# A minibinder against a Synechococcus DUF4065 protein

An arginine on one of the target's helices was the site's most distinctive residue, offering a binder both a positive charge to pair with and a long side chain to lie against. The target was a DUF4065 domain-containing protein from an unclassified Synechococcus, possibly a single domain of it, and the minibinder had 63 residues.

Target sequence: MTIDVLQAAKCLGRMSSWRFSNLELQKIIYICHMLYLGQQGEPLVKGHFQAWDYGPVHPRLYHRLKHFGSSSIDQSSLRNVKDLKIDLHRNMINILKEAFEHFPPGSGPKLVAITHWKKGAWAKNYIYGMKDLVISNDDVLQEYKERQREKLQKQLRKED

Starting binder: MKKLTKETAQEVYAELAEIGYIENPLPEDEMREDFRFILADDGRPELFSEENFQAFLAYKDSL

Folding the sequences together gives this model.
């Protein structure tokens, strides 16, 4: 099951008491999207992320939140959006909650670093000075797989 | 210019209803942009036009 990106953003907004910025939400939702693809075999959110200067961006979410600039968002831009419901969206809410626990408000620089990974989907698609560079879900899934492979390799080296 | 089918209008309507935009509609300018994004997200960006947006609004209002 795939949810709307605005619903994911509202869920994180509520969890954080509206302390996330647009940039933080973009990167957290990208990471959740990657994890959901790898773990559940389906996209978390509809549409595609694009490779922008500061990492992956979902254009529909950006359009909705851009007037906040770098400030924390508030619920006004998402007031009309239906909340996720635990009865229907348990797996999606759980992955968003886990991400919130790892990347609380103020995690922007860490999130930018994570999403700029040289072997990741953003780096594969980013070209300086170009706009609207799509990051395919296949590339996002490949990033998940590469990250899991490196995690396993590090564990094996520790056993040596 | 490709015209909006009733089937596609029903699909967009269902997506808007799922996120709450039928019960709590956006202003028309914002609804136009959301219509454009939904079509693009669904892999049909070529269906976005003012004519098709107005056809969608007429469909929505007939319900």
């Amino acid at each position: 099951m795939t949810i709307d990106v605005l619903q994911a953003a509202k869920c994180l907004g509520r969890m954080s008491s509206w302390r996330f910025s647009n940039l933080e939400l973009q990167k957290i939702i990208y990471i959740c999207h990657m994890l959901y693809l790898g773990q559940q075999g389906e996209p978390l959110v509809k549409g595609h992320f694009q490779a922008w200067d500061y990492g992956p961006v979902h254009p529909r979410l950006y359009h909705r939140l851009k007037h906040f600039g770098s400030s924390s968002i508030d619920q006004s831009s998402l007031r009309n959006v239906k909340d996720l419901k635990i009865d229907l969206h348990r797996n999606m809410i759980n992955i968003l909650k886990e991400a919130f626990e790892h990347f609380p408000p103020g995690s922007g620089p860490k999130l930018v670093a994570i999403t700029h990974w040289k072997k990741g989907a953003w780096a594969k698609n980013y070209i300086y000075g170009m706009k609207d560079l799509v990051i395919s879900n296949d590339d996002v899934l490949q990033e998940y797989k590469e990250r899991q492979r490196e995690k396993l390799q590090k564990q094996l080296r520790k056993e040596d | 210019m490709k015209k909006l089918t009733k089937e596609t209008a029903q699909e967009v309507y269902a997506e808007l209803a799922e996120i709450g935009y039928i019960e709590n509609p956006l202003p028309e300018d914002e609804m136009r942009e959301d219509f454009r994004f939904i079509l693009a997200d669904d892999g049909r960006p070529e269906l976005f036009s003012e004519e098709n947006f107005q056809a969608f609004l007429a469909y929505k209002d007939s319900l």

All structures and binding outcomes described here were computed, and none came from an assay.

That arginine, R60, met D34, F37 and I38 of the binder's second helix, while binder E30 paired with target R64. The binder's first helix reached target D4, Q7, K46 and K82, and its connecting loop ran past target N80. At each step, a script mutated the best design so far, called the template, and the variant was compared with it.

## Step 1: Y21→L

Predicted binding under Y21→L was severely impaired. In the binder's loop, Y21 had rested against target L6, N80 and V81, whereas the leucine variant could not be placed reliably. A smaller side chain probably could not cover the surface spanned by the ring.

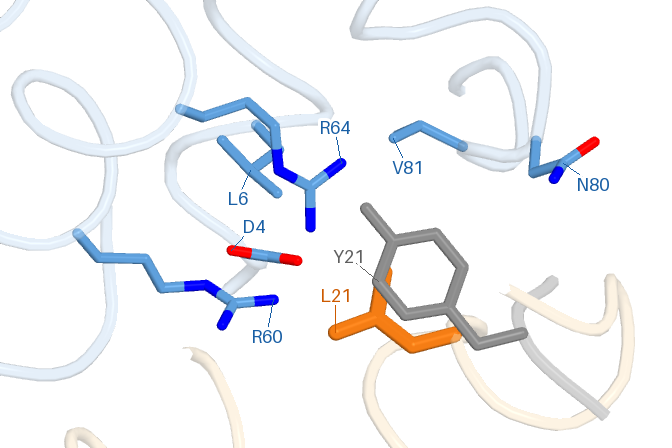
Y21→L near target L6, N80 and V81, with the old side chain gray, the new one orange and target residues blue. Dashes in these pictures mark polar contacts in a single prediction; the text goes by what most predictions agree on, which may be fewer bonds.

## Step 2: P25→K

P25→K weakened predicted affinity. The backbone of this loop proline had hydrogen-bonded to target N80, and with lysine the binding mode became uncertain. Proline's rigidity may have held the loop in shape for that bond.

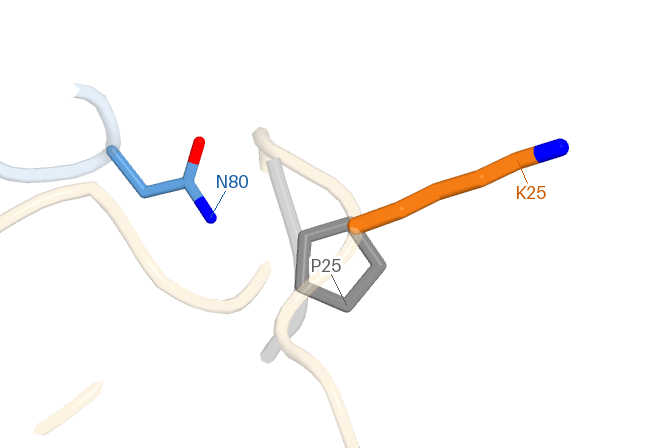
P25→K beside target N80.

## Step 3: D34→W

By the model's reckoning, the D34→W variant was a far weaker binder than the template. The second-helix aspartate had formed a salt bridge with target R60, and no dependable complex emerged with tryptophan. Lost charge and added bulk could both have contributed.

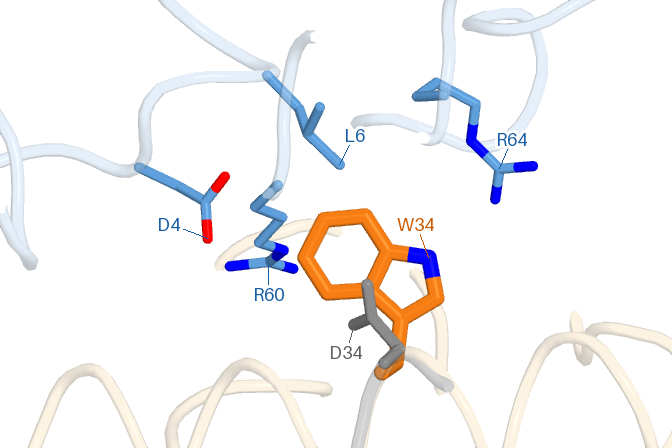
D34→W laid onto the template's pose, near target L6, R60 and R64.

## Step 4: D41→K

With D41→K, the binder likely ranked far below the template. D41, farther along the second helix, had lain against target G47, but the lysine variant found no convincing placement. A positive charge was plausibly unwelcome near target K46 and R60.

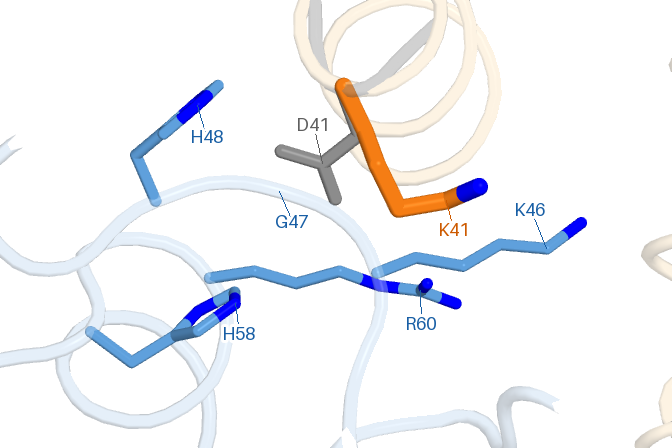
D41→K laid onto the template's pose, near target K46, G47 and R60.

## Step 5: D41→R

Modelled binding under D41→R was impaired. Again the contact with target G47 gave way to an uncertain arrangement, consistent with repulsion between like charges. The starting design remained the template.

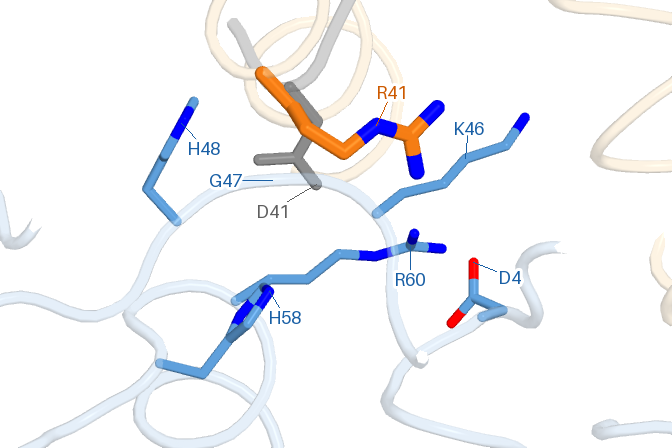
D41→R laid onto the template's pose, near target K46, G47 and R60.

## Step 6: I19→V

I19→V improved predicted affinity. In the first helix, isoleucine had touched target D4 and Q7. Valine touched D4, L6 and V81 and kept the backbone hydrogen bond to target K82. The shorter side chain seemed to settle into more hydrophobic surroundings, although binder E15 lost its salt bridge with target K46. This variant became the template.

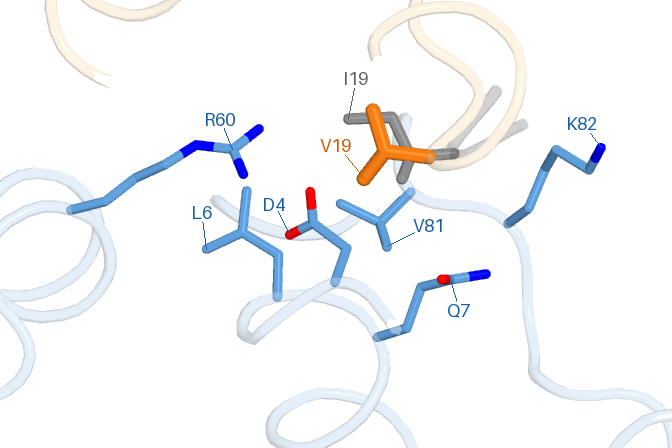
I19→V among target D4, L6, Q7, V81 and K82.

## Step 7: E15→D and E18→N

The model rated the variant with E15→D and E18→N a far stronger binder than the template. Within the first helix, E15 had only grazed target K46 while E18 supplied the salt bridge. Now D15 made that bridge, and N18 formed a hydrogen bond involving backbone with target Q7.

Elsewhere, binder D42 also paired with K46, and binder L26 met target N80. Better placement of charge around K46 may have helped, but neither mutation was tested alone. Both were carried forward.

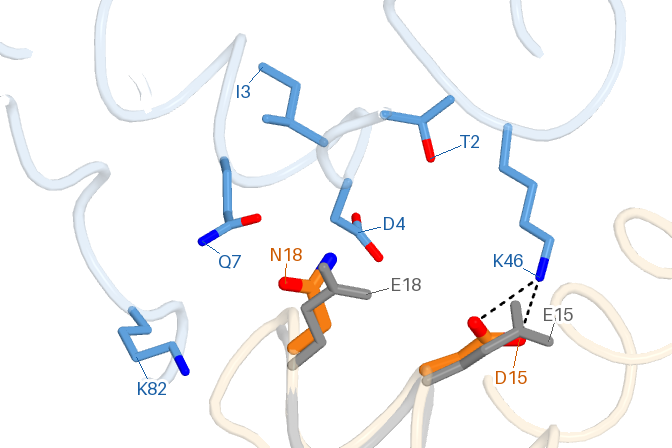
E15→D and E18→N near target D4, Q7, K46 and K82.

## Step 8: D34→E

With D34→E, the binder was expected to rank far below the template. Yet glutamate kept the salt bridge with target R60 and reached R64 as well, so the contacts did not explain the loss.

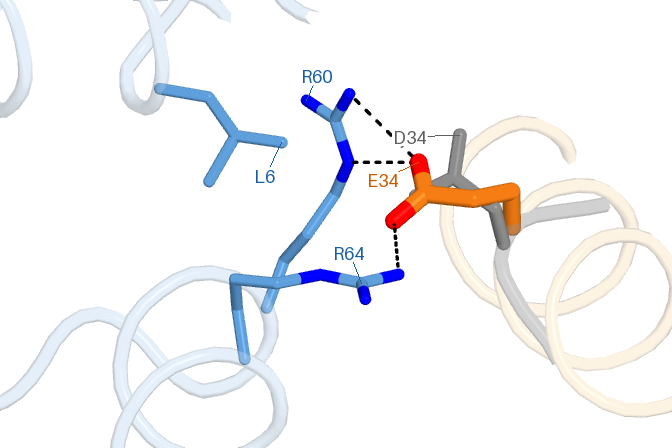
D34→E beside target R60 and R64.

## Step 9: I38→L

Computed binding under I38→L was essentially preserved. Both second-helix side chains leaned on target R60, suggesting that either hydrophobic shape would serve. Binder L26 gained contact with target R64 without evident benefit, and the template kept isoleucine.

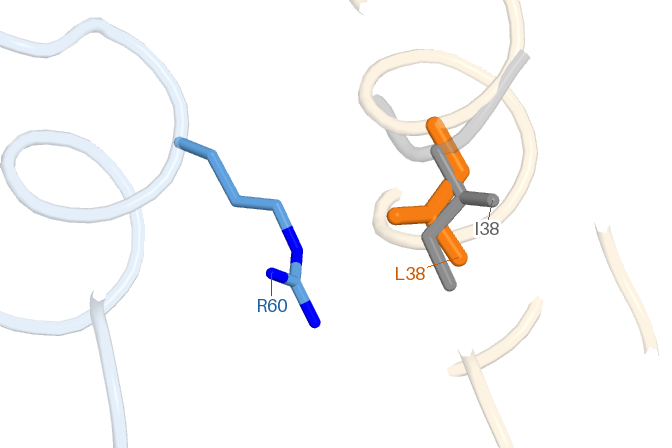
I38→L beside target R60.

## Step 10: D41→L

D41→L greatly weakened predicted affinity. In this template, aspartate touched target K46 and G47, while the leucine variant had no trustworthy docking position. Since leucine was uncharged, repulsion could not explain every loss here, and the position appeared to need polarity too.

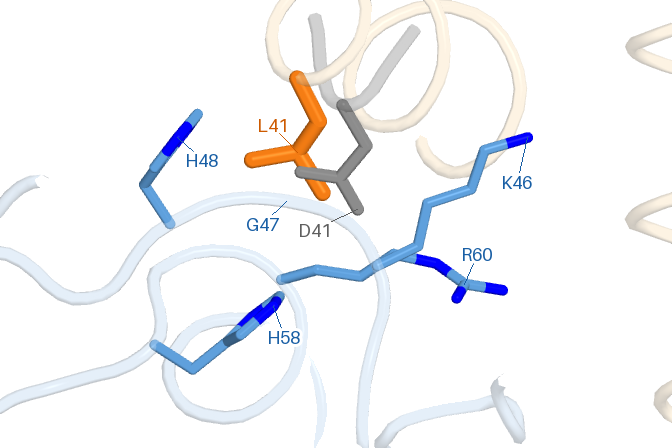
D41→L laid onto the template's pose, near target K46, G47 and R60.

## Step 11: D41→Q

By the model's estimate, the D41→Q variant was about as good a binder as the template. Glutamine retained the contacts with target K46 and G47, suggesting that a neutral polar group could stand in for the acid. The template kept aspartate.

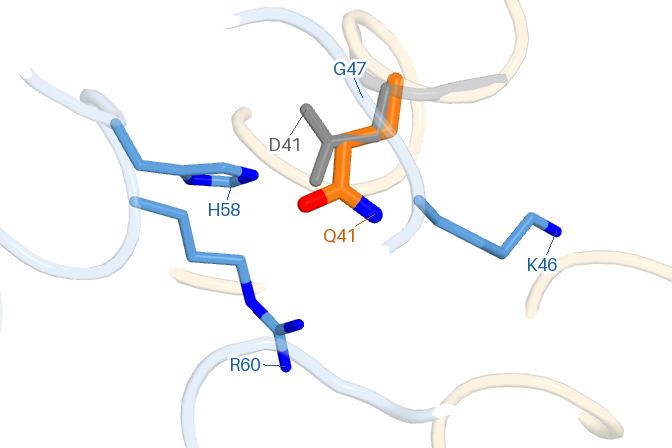
D41→Q beside target K46, G47 and R60.

## Step 12: F37→Y and I38→L

With F37→Y and I38→L, the binder likely ranked below the template. The second-helix ring still covered target P59, R60 and H63, and residue 38 still met R60. Leucine alone had been neutral, which pointed to tyrosine or the pairing, though the unchanged contacts offered no reason.

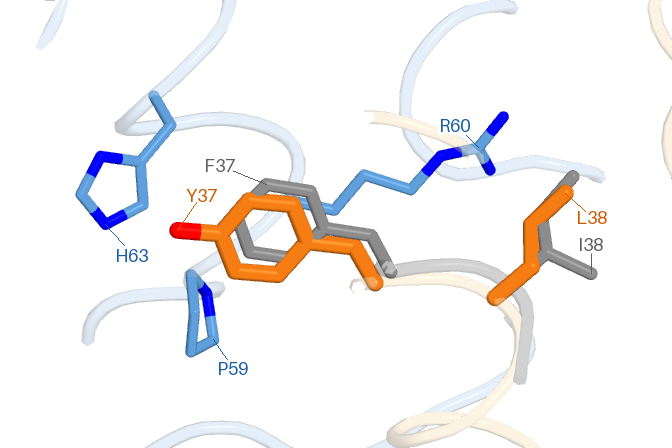
F37→Y and I38→L against target P59, R60 and H63.

## Step 13: D34→E, F37→Y, I38→L and A40→L

Predicted binding under D34→E, F37→Y, I38→L and A40→L was improved. E34 bridged target R60 and R64, while Y37 and L38 kept their predecessors' partners. A40 had made no steady contact, but L40 reached target P59. Binder D41 gained a salt bridge with R60, and binder N18 lost its bond to Q7.

Three of these mutations had been neutral or harmful in earlier steps. Leucine's added hydrophobic contact may have tipped the balance, but A40→L was never tested alone, so the gain belonged to the combination. All four entered the template.

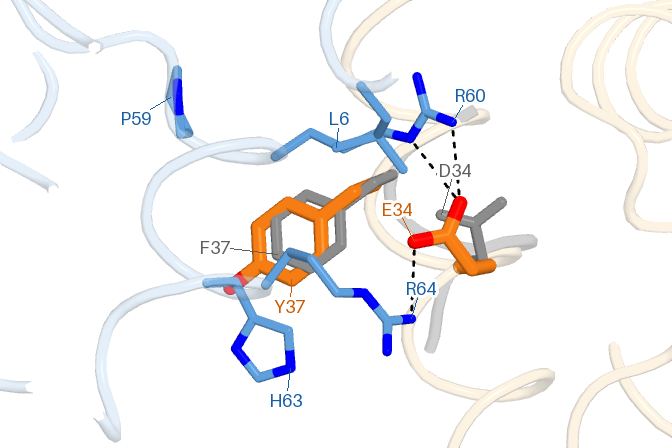
F37→Y and D34→E near target P59, R60, H63 and R64.

## Step 14: V19→R, L26→F, E30→L and D41→S

Together, V19→R, L26→F, E30→L and D41→S sharply weakened predicted affinity. V19 had nestled against target D4, L6 and V81, loop residue L26 had touched N80, and E30 and D41 had paired with R64 and R60 respectively. The variant could not be positioned with confidence. Removing acids and adding an arginine probably suited this basic surface poorly, but no single mutation could be blamed.

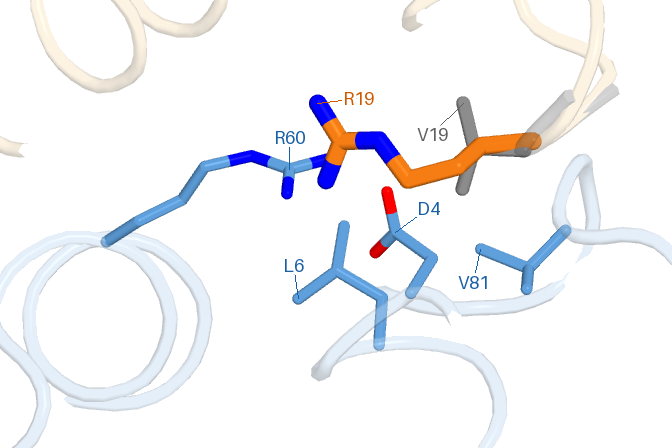
V19→R laid onto the template's pose, near target D4, L6, R60 and V81.

## Step 15: V19→P and D41→H

The model judged the variant with V19→P and D41→H a far weaker binder than the template, and gave it no reliable bound arrangement. Proline could have distorted the backbone that bonded to target K82, while histidine lacked the negative charge that had paired with R60. Their effects could not be separated.

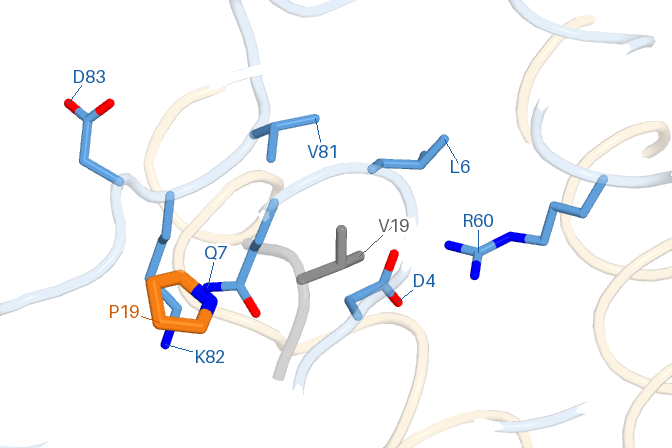
V19→P laid onto the template's pose, near target D4, L6, V81 and K82.

## Step 16: E30→D and Y37→F

With E30→D and Y37→F, the binder was predicted to rank below the template. In the second helix, D30 only brushed target R64, where glutamate had formed a salt bridge. F37 still covered target P59, R60 and H63, but binder D41 lost its bridge to R60. Aspartate may have been too short at position 30, although neither change was isolated.

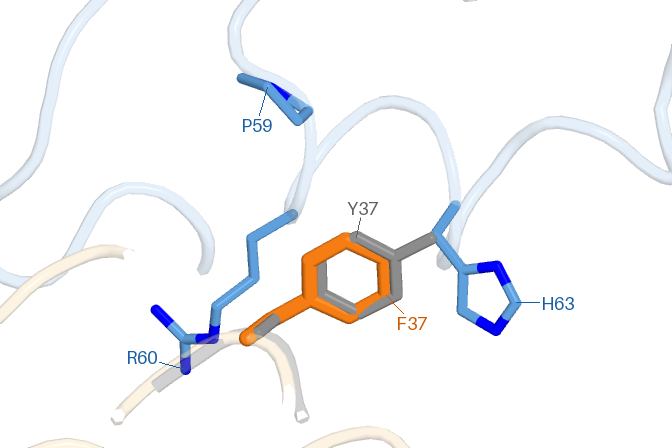
Y37→F against target P59, R60 and H63.

## Step 17: D42→N

Modelled binding under D42→N was improved. This second-helix position traded a salt bridge with target K46 for a hydrogen bond, and binder D15 gained close contact with the same lysine. With D15 already supplying a countercharge, a neutral partner may have suited K46 better than another acid. The mutation was kept.

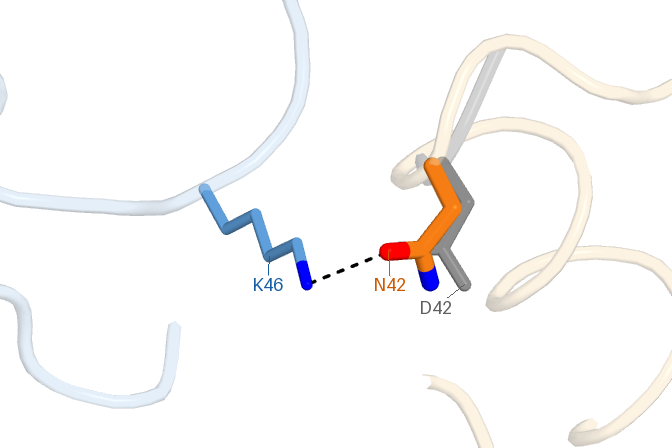
D42→N beside target K46.

## The resulting design

The step 17 variant was the best overall, with a confidently modelled interface and far better predicted binding than the start. It carried E15→D, E18→N, I19→V, D34→E, F37→Y, I38→L, A40→L and D42→N.

Final binder: MKKLTKETAQEVYADLANVGYIENPLPEDEMREEFRYLLLDNGRPELFSEENFQAFLAYKDSL

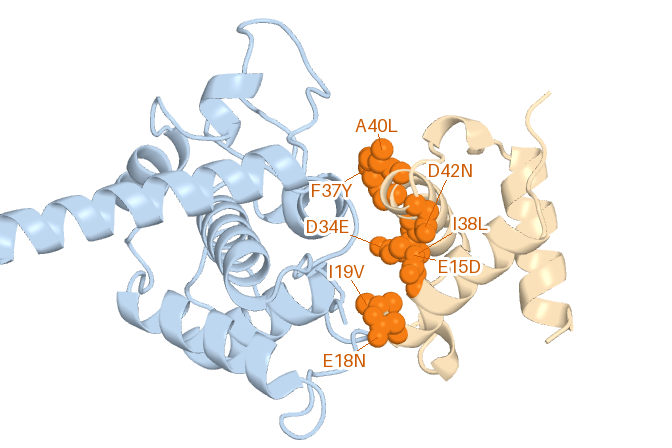
The whole final complex, with the target pale blue, the binder pale orange and side chains that differ from the start as orange spheres.

## What the target wanted from a binder

The predictions favored a compact valine at binder position 19 and a tyrosine ring at 21 against target L6 and V81. They also favored proline at 25, in a loop that hydrogen-bonded to target N80.

Along the target's P59–R64 stretch, the preferred binder placed acids at 30 and 34 opposite R64 and R60, an aromatic ring at 37, and hydrophobic side chains at 38 and 40. In the final model, Y37 also hydrogen-bonded to target H63. E34 and Y37 were favored only as part of the combination with L38 and L40.

At target K46, the predictions favored aspartate at binder position 15 with neutral asparagine at 42. Position 41 accepted aspartate or, in an earlier template, glutamine. The changes to avoid were a positive charge or leucine at 41, tryptophan at 34, leucine at 21 and lysine at 25. An extra salt bridge was not in itself a sign of better predicted binding.